Mutating a minibinder against 4-hydroxybenzoyl-CoA thioesterase

The target is 4-hydroxybenzoyl-CoA thioesterase from the Chryseobacterium group.

Target sequence: MKFIKEQRIRFEHCDPAGIVFYPRYFEMLNGLMEDFFREVLDYPFENMHQDSGIPTVDIKTQFKSPAKLGDTISKSMYISKLGKTSCTYQYVFSLGDKTVLEGEGTIVFVSFENGGIQPKDWDKLRSKMEDYLAG

Starting binder: GRRRFDDLDDLLDFLRDFGRGFGTDPDFTFSVEIRNAISFLDKNGFRLTRLMKFTRTRNGEEEVIDVELTVYFDDDDEDLLRRIFRFFAR

In silico complex, binder last:
Amino acid sequence: MKFIKEQRIRFEHCDPAGIVFYPRYFEMLNGLMEDFFREVLDYPFENMHQDSGIPTVDIKTQFKSPAKLGDTISKSMYISKLGKTSCTYQYVFSLGDKTVLEGEGTIVFVSFENGGIQPKDWDKLRSKMEDYLAG
Amino acid sequence: GRRRFDDLDDLLDFLRDFGRGFGTDPDFTFSVEIRNAISFLDKNGFRLTRLMKFTRTRNGEEEVIDVELTVYFDDDDEDLLRRIFRFFAR
Repeated sequence: MKFIKEQRIRFEHCDPAGIVFYPRYFEMLNGLMEDFFREVLDYPFENMHQDSGIPTVDIKTQFKSPAKLGDTISKSMYISKLGKTSCTYQYVFSLGDKTVLEGEGTIVFVSFENGGIQPKDWDKLRSKMEDYLAG
Repeated sequence: GRRRFDDLDDLLDFLRDFGRGFGTDPDFTFSVEIRNAISFLDKNGFRLTRLMKFTRTRNGEEEVIDVELTVYFDDDDEDLLRRIFRFFAR
């Protein structure tokens, strides 16, 4: 299944011509992932970040058409690979029938306990994440 | 080409220049790939060291720019680049 959120394009996202400055899309992607952890996994960042994190190892994005001030875009994601301590997800931002951007990212679940960074098993989170695993 | 940045203003100038024309030029597409994210110095700040590949196609011509970025952020910095690159350090 896919996880989908809407995003209003606001003045703060745009250059003087009213076109989204493309690095701002990564902030919107971060919001999508944060909402996934909160709403699907019941594991919001404010709880996670007390002792853990999900740093990004790799991300690849193709920017295909612009979004403009006032647009409402659809942000969708699904999981394409779920490892023991890692997750690769696919995402698409759309405006109607047009693709704004598409790409993939890989996160690793880590613990910051005891002054180090160590991989962490998804464990209880895995079964819910599997609901979004495709392919 | 290859570029190296250790100044946030120079990086921002690059990002703006690379994307100039997207949304107004009909044959302009581009992609960004980022690998080997470097995480925290401590809980008050972080260092970002990235290997990035910027690819753009316009007017039928493809350009690839490999970028190495090393920058430092702290918790007191609320600029645009900090918000964007915090995504990769979480």

Every structure and every mutation's effect is inferred from computer predictions rather than measured.

1. How does L15Q/F30L affect the binder's recognition of the target? Result: Predicted recognition improves, and this mutant becomes the running best. Q15, in the first helix, still packs against target F21, Y22 and P23 and hydrogen-bonds to Y22 through the backbone. L30, in the second strand, keeps the backbone pairing with target F63 and the packing on Y22 and F63. The pose shifts, however, bringing binder F54 onto target Y22 and binder F40 onto target G116 and I117. This reseating may explain the gain, though neither mutation can be credited alone.

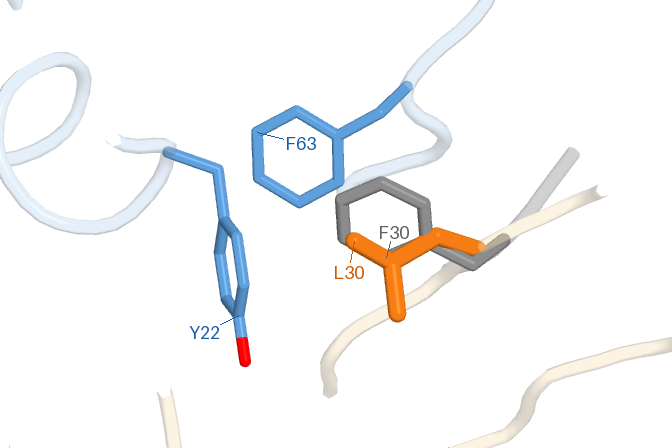
F30L beside target Y22 and F63, with the old side chain gray, the new one orange and target residues blue. Each close-up shows one of several predicted models, with close polar atoms joined by dashes; only those that persist from model to model count as bonds in the text.

2. Is R35V/N36L/L81S at least as good as the running best? Result: No, it is predicted to fall short. In the second strand, position 35 hardly touches the target either way, while L36 keeps its pairing with target V57 but loses the asparagine's hydrogen bond to the T56 backbone. In the second helix, S81 reaches target H49 but offers F112 less nonpolar surface than leucine did, one possible cost among several.

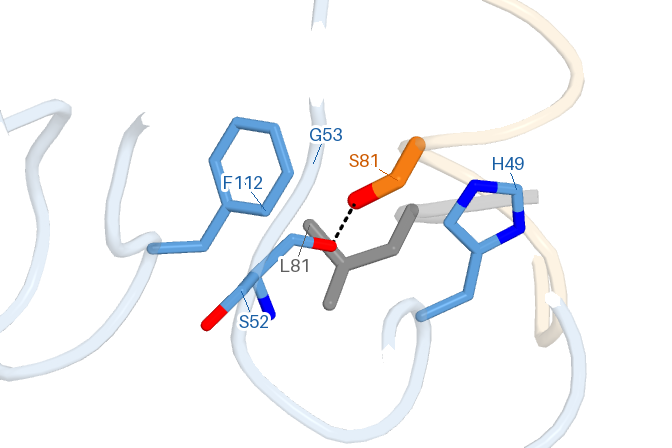
L81S near target H49, S52, G53 and F112, with the old binder laid onto the new pose.

3. Does V32E/F88Y make the association less stable? Result: Yes, far less stable in the prediction, which finds no reliable placement for the binder. V32 pairs with target T61 and nestles among Y22, F26 and F63, while binder F88, in the second helix, rests on target P55. Burying a charged glutamate among aromatic rings is the likelier problem.

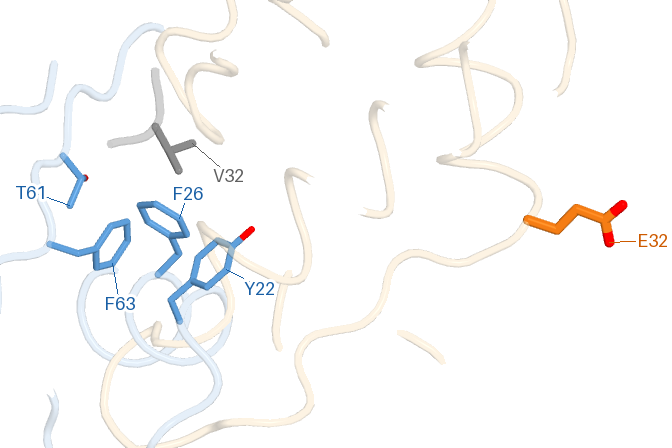
V32E among target Y22, F26, T61 and F63, with the mutant laid onto the earlier pose.

4. Is the binder improved by G23M/I34H/A89Q? Result: It appears not; predicted binding worsens greatly. Yet all three add contacts: loop residue M23 with target I19 and P66, strand residue H34 with target I59, and helix residue Q89 with target N30. Meanwhile, binder Q15 leaves target F21 and binder F54 leaves target Y22. Polar histidine may suit the nonpolar F26/I59 surface poorly, and replacing glycine may strain the loop.

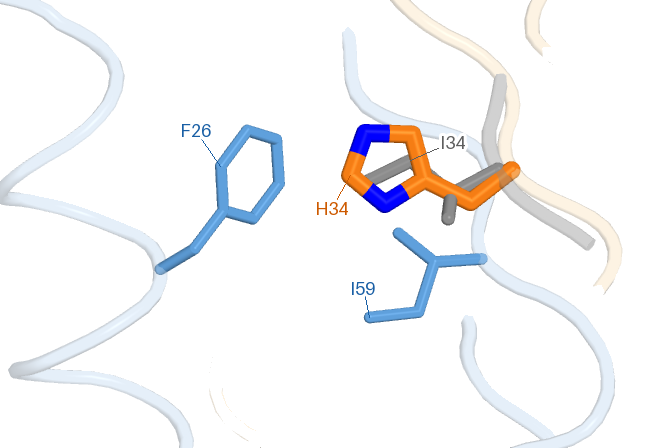
I34H beside target F26 and I59.

5. Is binding enhanced by F22P/N36Y/I84T? Result: No, predicted binding is greatly diminished. Binder F22 lay along target F63, K64 and S65; proline touches only Y22 and F63, and the pose shifts. Y36 exchanges the hydrogen bond to target T56 for packing, and T84, in the second helix, lets go of target F112. A rigid proline replacing a broad ring in the loop could plausibly unsettle the fit.

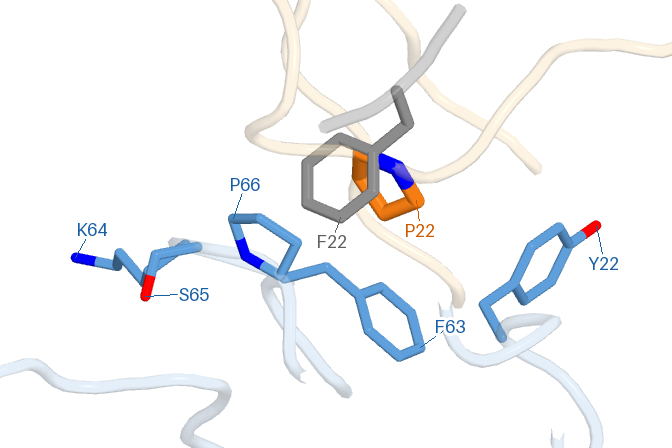
F22P near target Y22, F63, K64, S65 and P66.

6. What does L12W/Q15W/A89R do to recognition? Result: Predicted recognition suffers. In the first helix, W12 extends the leucine's contacts with target F21 and P23 to R24, and W15 trades target F21 for F26. R89 gains a backbone hydrogen bond to target N30, but binder F54 loses target Y22. Two tryptophans may be too bulky here, although the arginine could also be responsible.

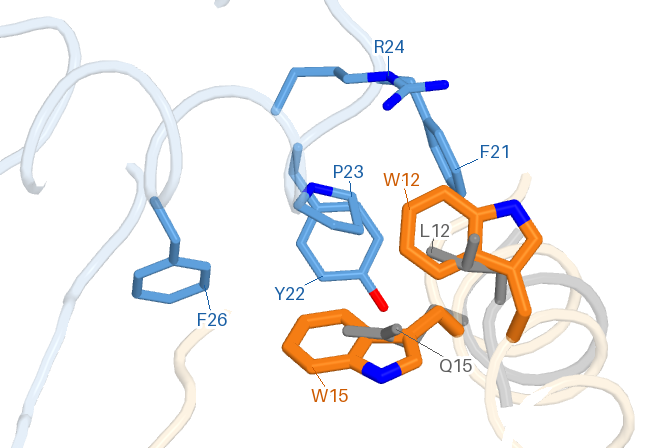
Q15W and L12W near target F21, Y22, P23, R24 and F26.

7. Does N36Y/F40Q clear the bar set by the running best? Result: Yes, it is predicted to match it, though it is not carried forward. Y36 again loses the hydrogen bond to target T56, but packs there and stays paired with V57. Loop residue Q40 gives up the phenylalanine's contacts with target G116 and I117. Neither lost interaction looks essential, which suggests that the large drop in mutant 5 involved F22P or I84T.

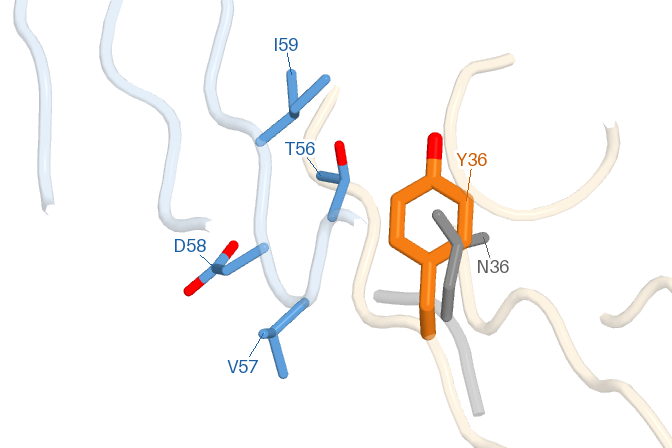
N36Y along target T56, V57, D58 and I59.

8. Does R16E/E33Y destabilize the complex? Result: Yes, the modelled association becomes less stable. E16, in the first helix, still touches target F21, but binder L12 and Q15 both lose that ring. Strand residue Y33 packs on target D58 as well as K60, yet cannot complement the lysine's charge as glutamate could. Either the looser helix or the altered charges might account for the decline.

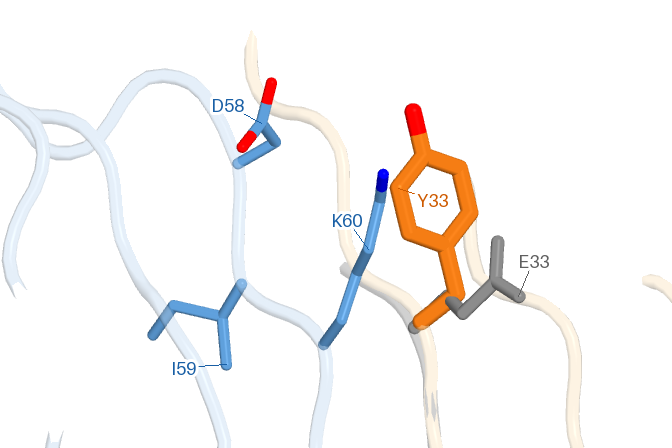
E33Y beside target D58, I59 and K60.

9. Does L12F/F18L improve the binder? Result: It appears not; the prediction hardly changes. F12 keeps target F21 and P23 and adds R24, while position 18, in the same helix, only grazes target Y22 before and after. Extra nonpolar bulk at position 12 seems to be tolerated without reward.

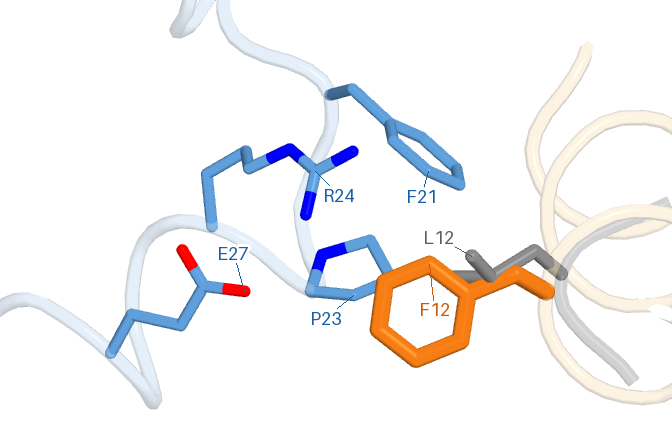
L12F near target F21, P23, R24 and E27.

10. Does I38M/F88Y enhance binding? Result: No, predicted binding is essentially unaltered. Strand residue M38 packs on target I117 as isoleucine did, and Y88 keeps a ring against target P55. Since tyrosine is tolerated here, V32E is the probable cause of the collapse in mutant 3.

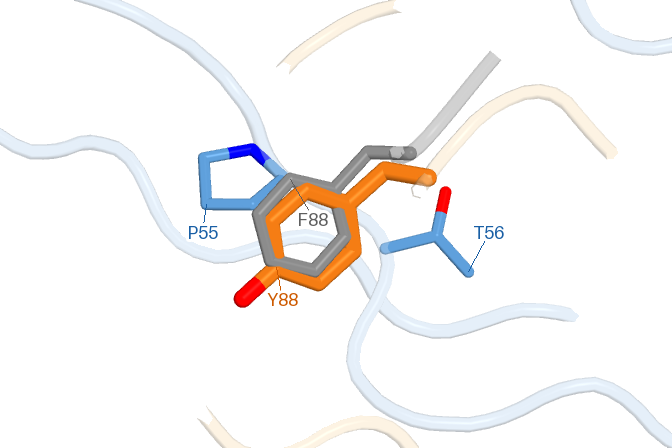
F88Y beside target P55 and T56.

11. How is recognition affected by S31Y/I34L/R90Y? Result: Predicted recognition looks essentially the same. Strand residue Y31 spreads from target Q62 onto K60 and T61. L34 keeps its pairing with target I59, but its side chain moves from F26 to I59. At the binder's C-terminus, where arginine had no lasting contact, Y90 now touches target F26. Gains and losses may simply balance.

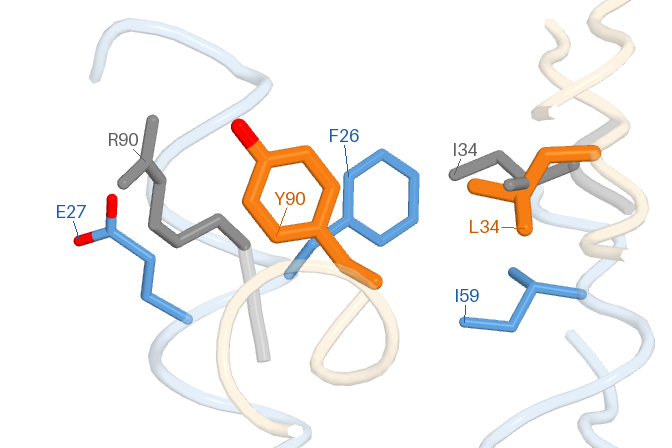
I34L and R90Y near target F26, E27 and I59.

12. Is A37V/I84V at least the equal of the running best? Result: Yes, the prediction puts them level, and the running best stays. Strand position 37 makes no lasting target contact with either residue. The shorter V84 no longer reaches target F112, so that contact appears dispensable, making F22P the leading suspect in mutant 5.

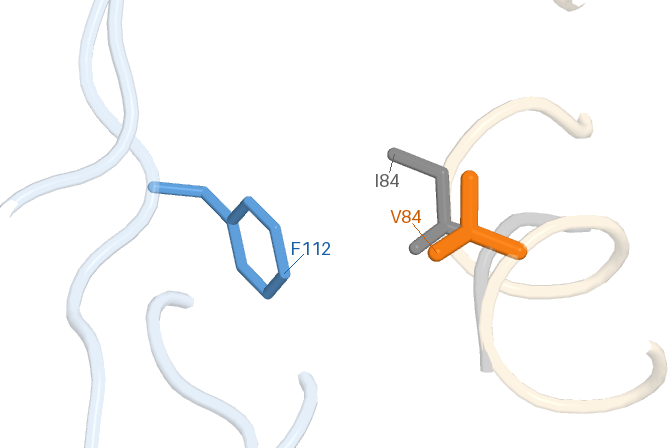
I84V near target F112.

13. Does L12E/E61V/R90I make the association less stable? Result: No, the modelled association becomes more stable, and this mutant is the new running best. E12 gives up target P23 but keeps F21 and forms a salt bridge with R24. I90 packs on target F26, T56 and I59, a largely nonpolar patch that suits isoleucine and that arginine left unused. Position 61, in the fourth strand, has no steady contact before or after. The salt bridge and the new packing are both plausible contributors, but are not tested separately.

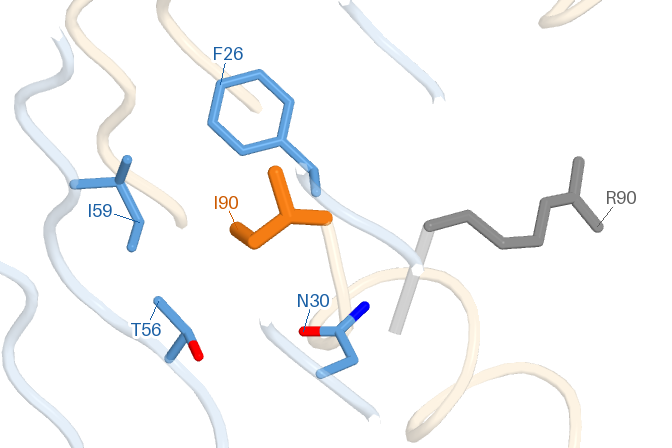
R90I among target F26, N30, T56 and I59.

14. Is the binder improved by L8Y/F22Y/A89S? Result: It appears not; predicted binding stays about the same. Position 8, in the first helix, remains clear of the target, and S89 packs on target N30, which alanine only brushed. The binder's new Y22 keeps a ring on target F63 and hydrogen-bonds to the backbone of F63, K64 and S65. These bonds bring no evident gain, perhaps because they replace bonds to water.

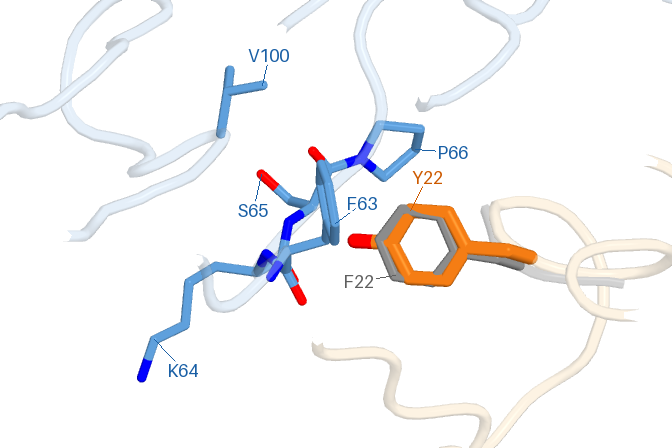
F22Y near target F63, K64, S65, P66 and V100.

15. Is binding enhanced by E12F/R16Q/R35E? Result: No, predicted binding is diminished. F12 still packs on target F21 but cannot form the salt bridge with R24. Q16 removes a positive charge near that same arginine, whereas E35 puts a negative charge near target D58. The lost attraction and new repulsion probably outweigh any relief at position 16.

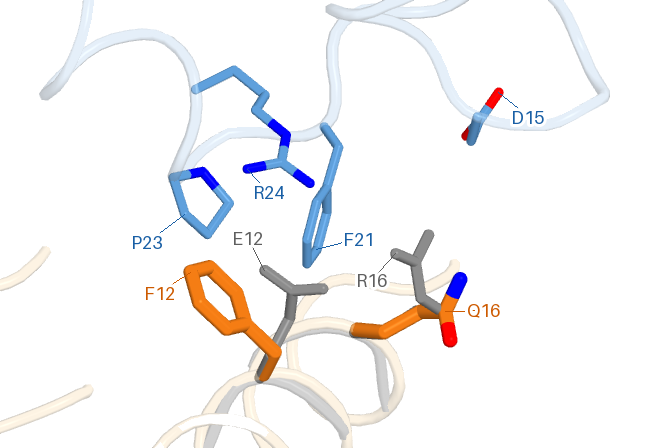
E12F and R16Q near target D15, F21, P23 and R24.

16. What effect does E12L/L30Q have on recognition? Result: Predicted recognition suffers greatly. L12 regains target P23 at the expense of the salt bridge. Q30 stays paired with target F63 but loses Y22, and binder Q15 loses its hydrogen bond to that tyrosine. Leucine served at position 12 in earlier designs, so a fall this large suggests that polar glutamine also fits badly against the aromatic rings.

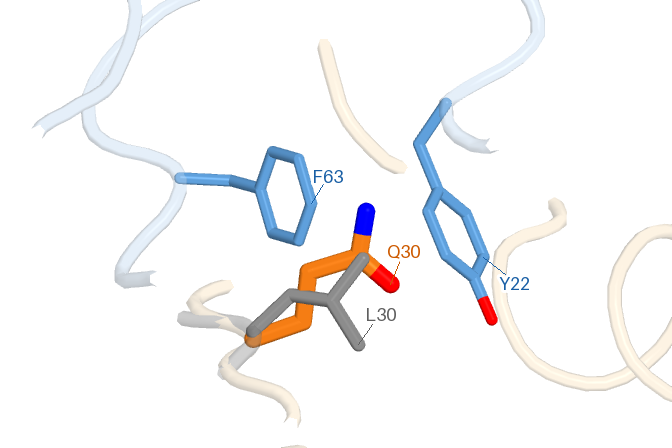
L30Q beside target Y22 and F63.

17. Does Q15F/I34M/I38G measure up to the running best? Result: No, it is predicted to fall far short. F15 adds packing on target Y22, but M34 trades target F26 for T56, and G38 abandons target I117. Binder N36 and F54 also lose their respective interactions with target T56 and Y22. Glycine may loosen the strand as well as removing a contact, though the blame cannot be apportioned.

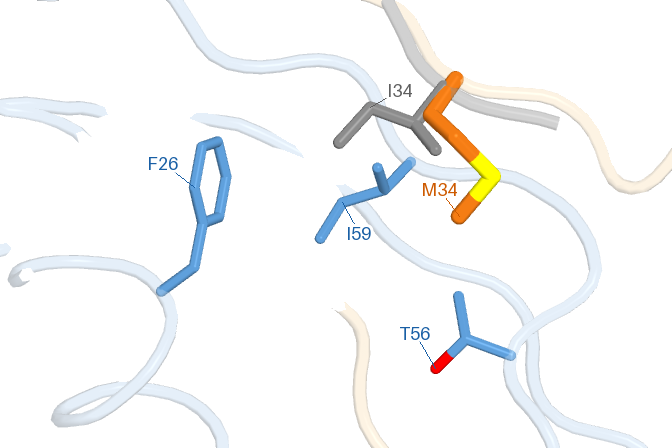
I34M near target F26, T56 and I59.

The best design overall is mutant 13, which carries L12E/L15Q/F30L/E61V/R90I and is predicted, with a confident interface, to bind far better than the starting binder.

Final binder: GRRRFDDLDDLEDFQRDFGRGFGTDPDFTLSVEIRNAISFLDKNGFRLTRLMKFTRTRNGVEEVIDVELTVYFDDDDEDLLRRIFRFFAI

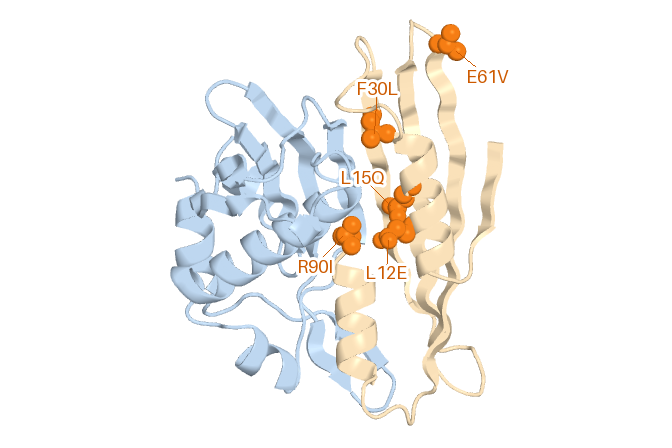
The final complex, with the target pale blue, the binder pale orange and side chains that differ from the start as orange spheres.

Against this target, the predictions favor a binder strand that pairs through positions 30, 32, 34 and 36 with target F63, T61, I59 and V57. They favor modest nonpolar side chains, L30, V32 and I34 (or leucine), against the surface formed by target Y22, F26, I59 and F63. Around that strand, the preferred binder has an aromatic ring at 22 on target F63, glutamine at 15 on target F21 and P23, glutamate at 12 opposite target R24, and isoleucine at 90 on target F26, T56 and I59. Isoleucine or methionine at 38 covers target I117, phenylalanine or tyrosine at 88 covers P55, and binder L81 and F85 cover F112.

The predictions argue against polar or charged side chains at binder positions 30, 32 and 34, and less directly against proline at 22, glycine at 38, large rings at 15 and an acid at 35 near target D58. Because every mutant combines mutations, these preferences are inferences, and added contacts alone are a poor guide to predicted binding.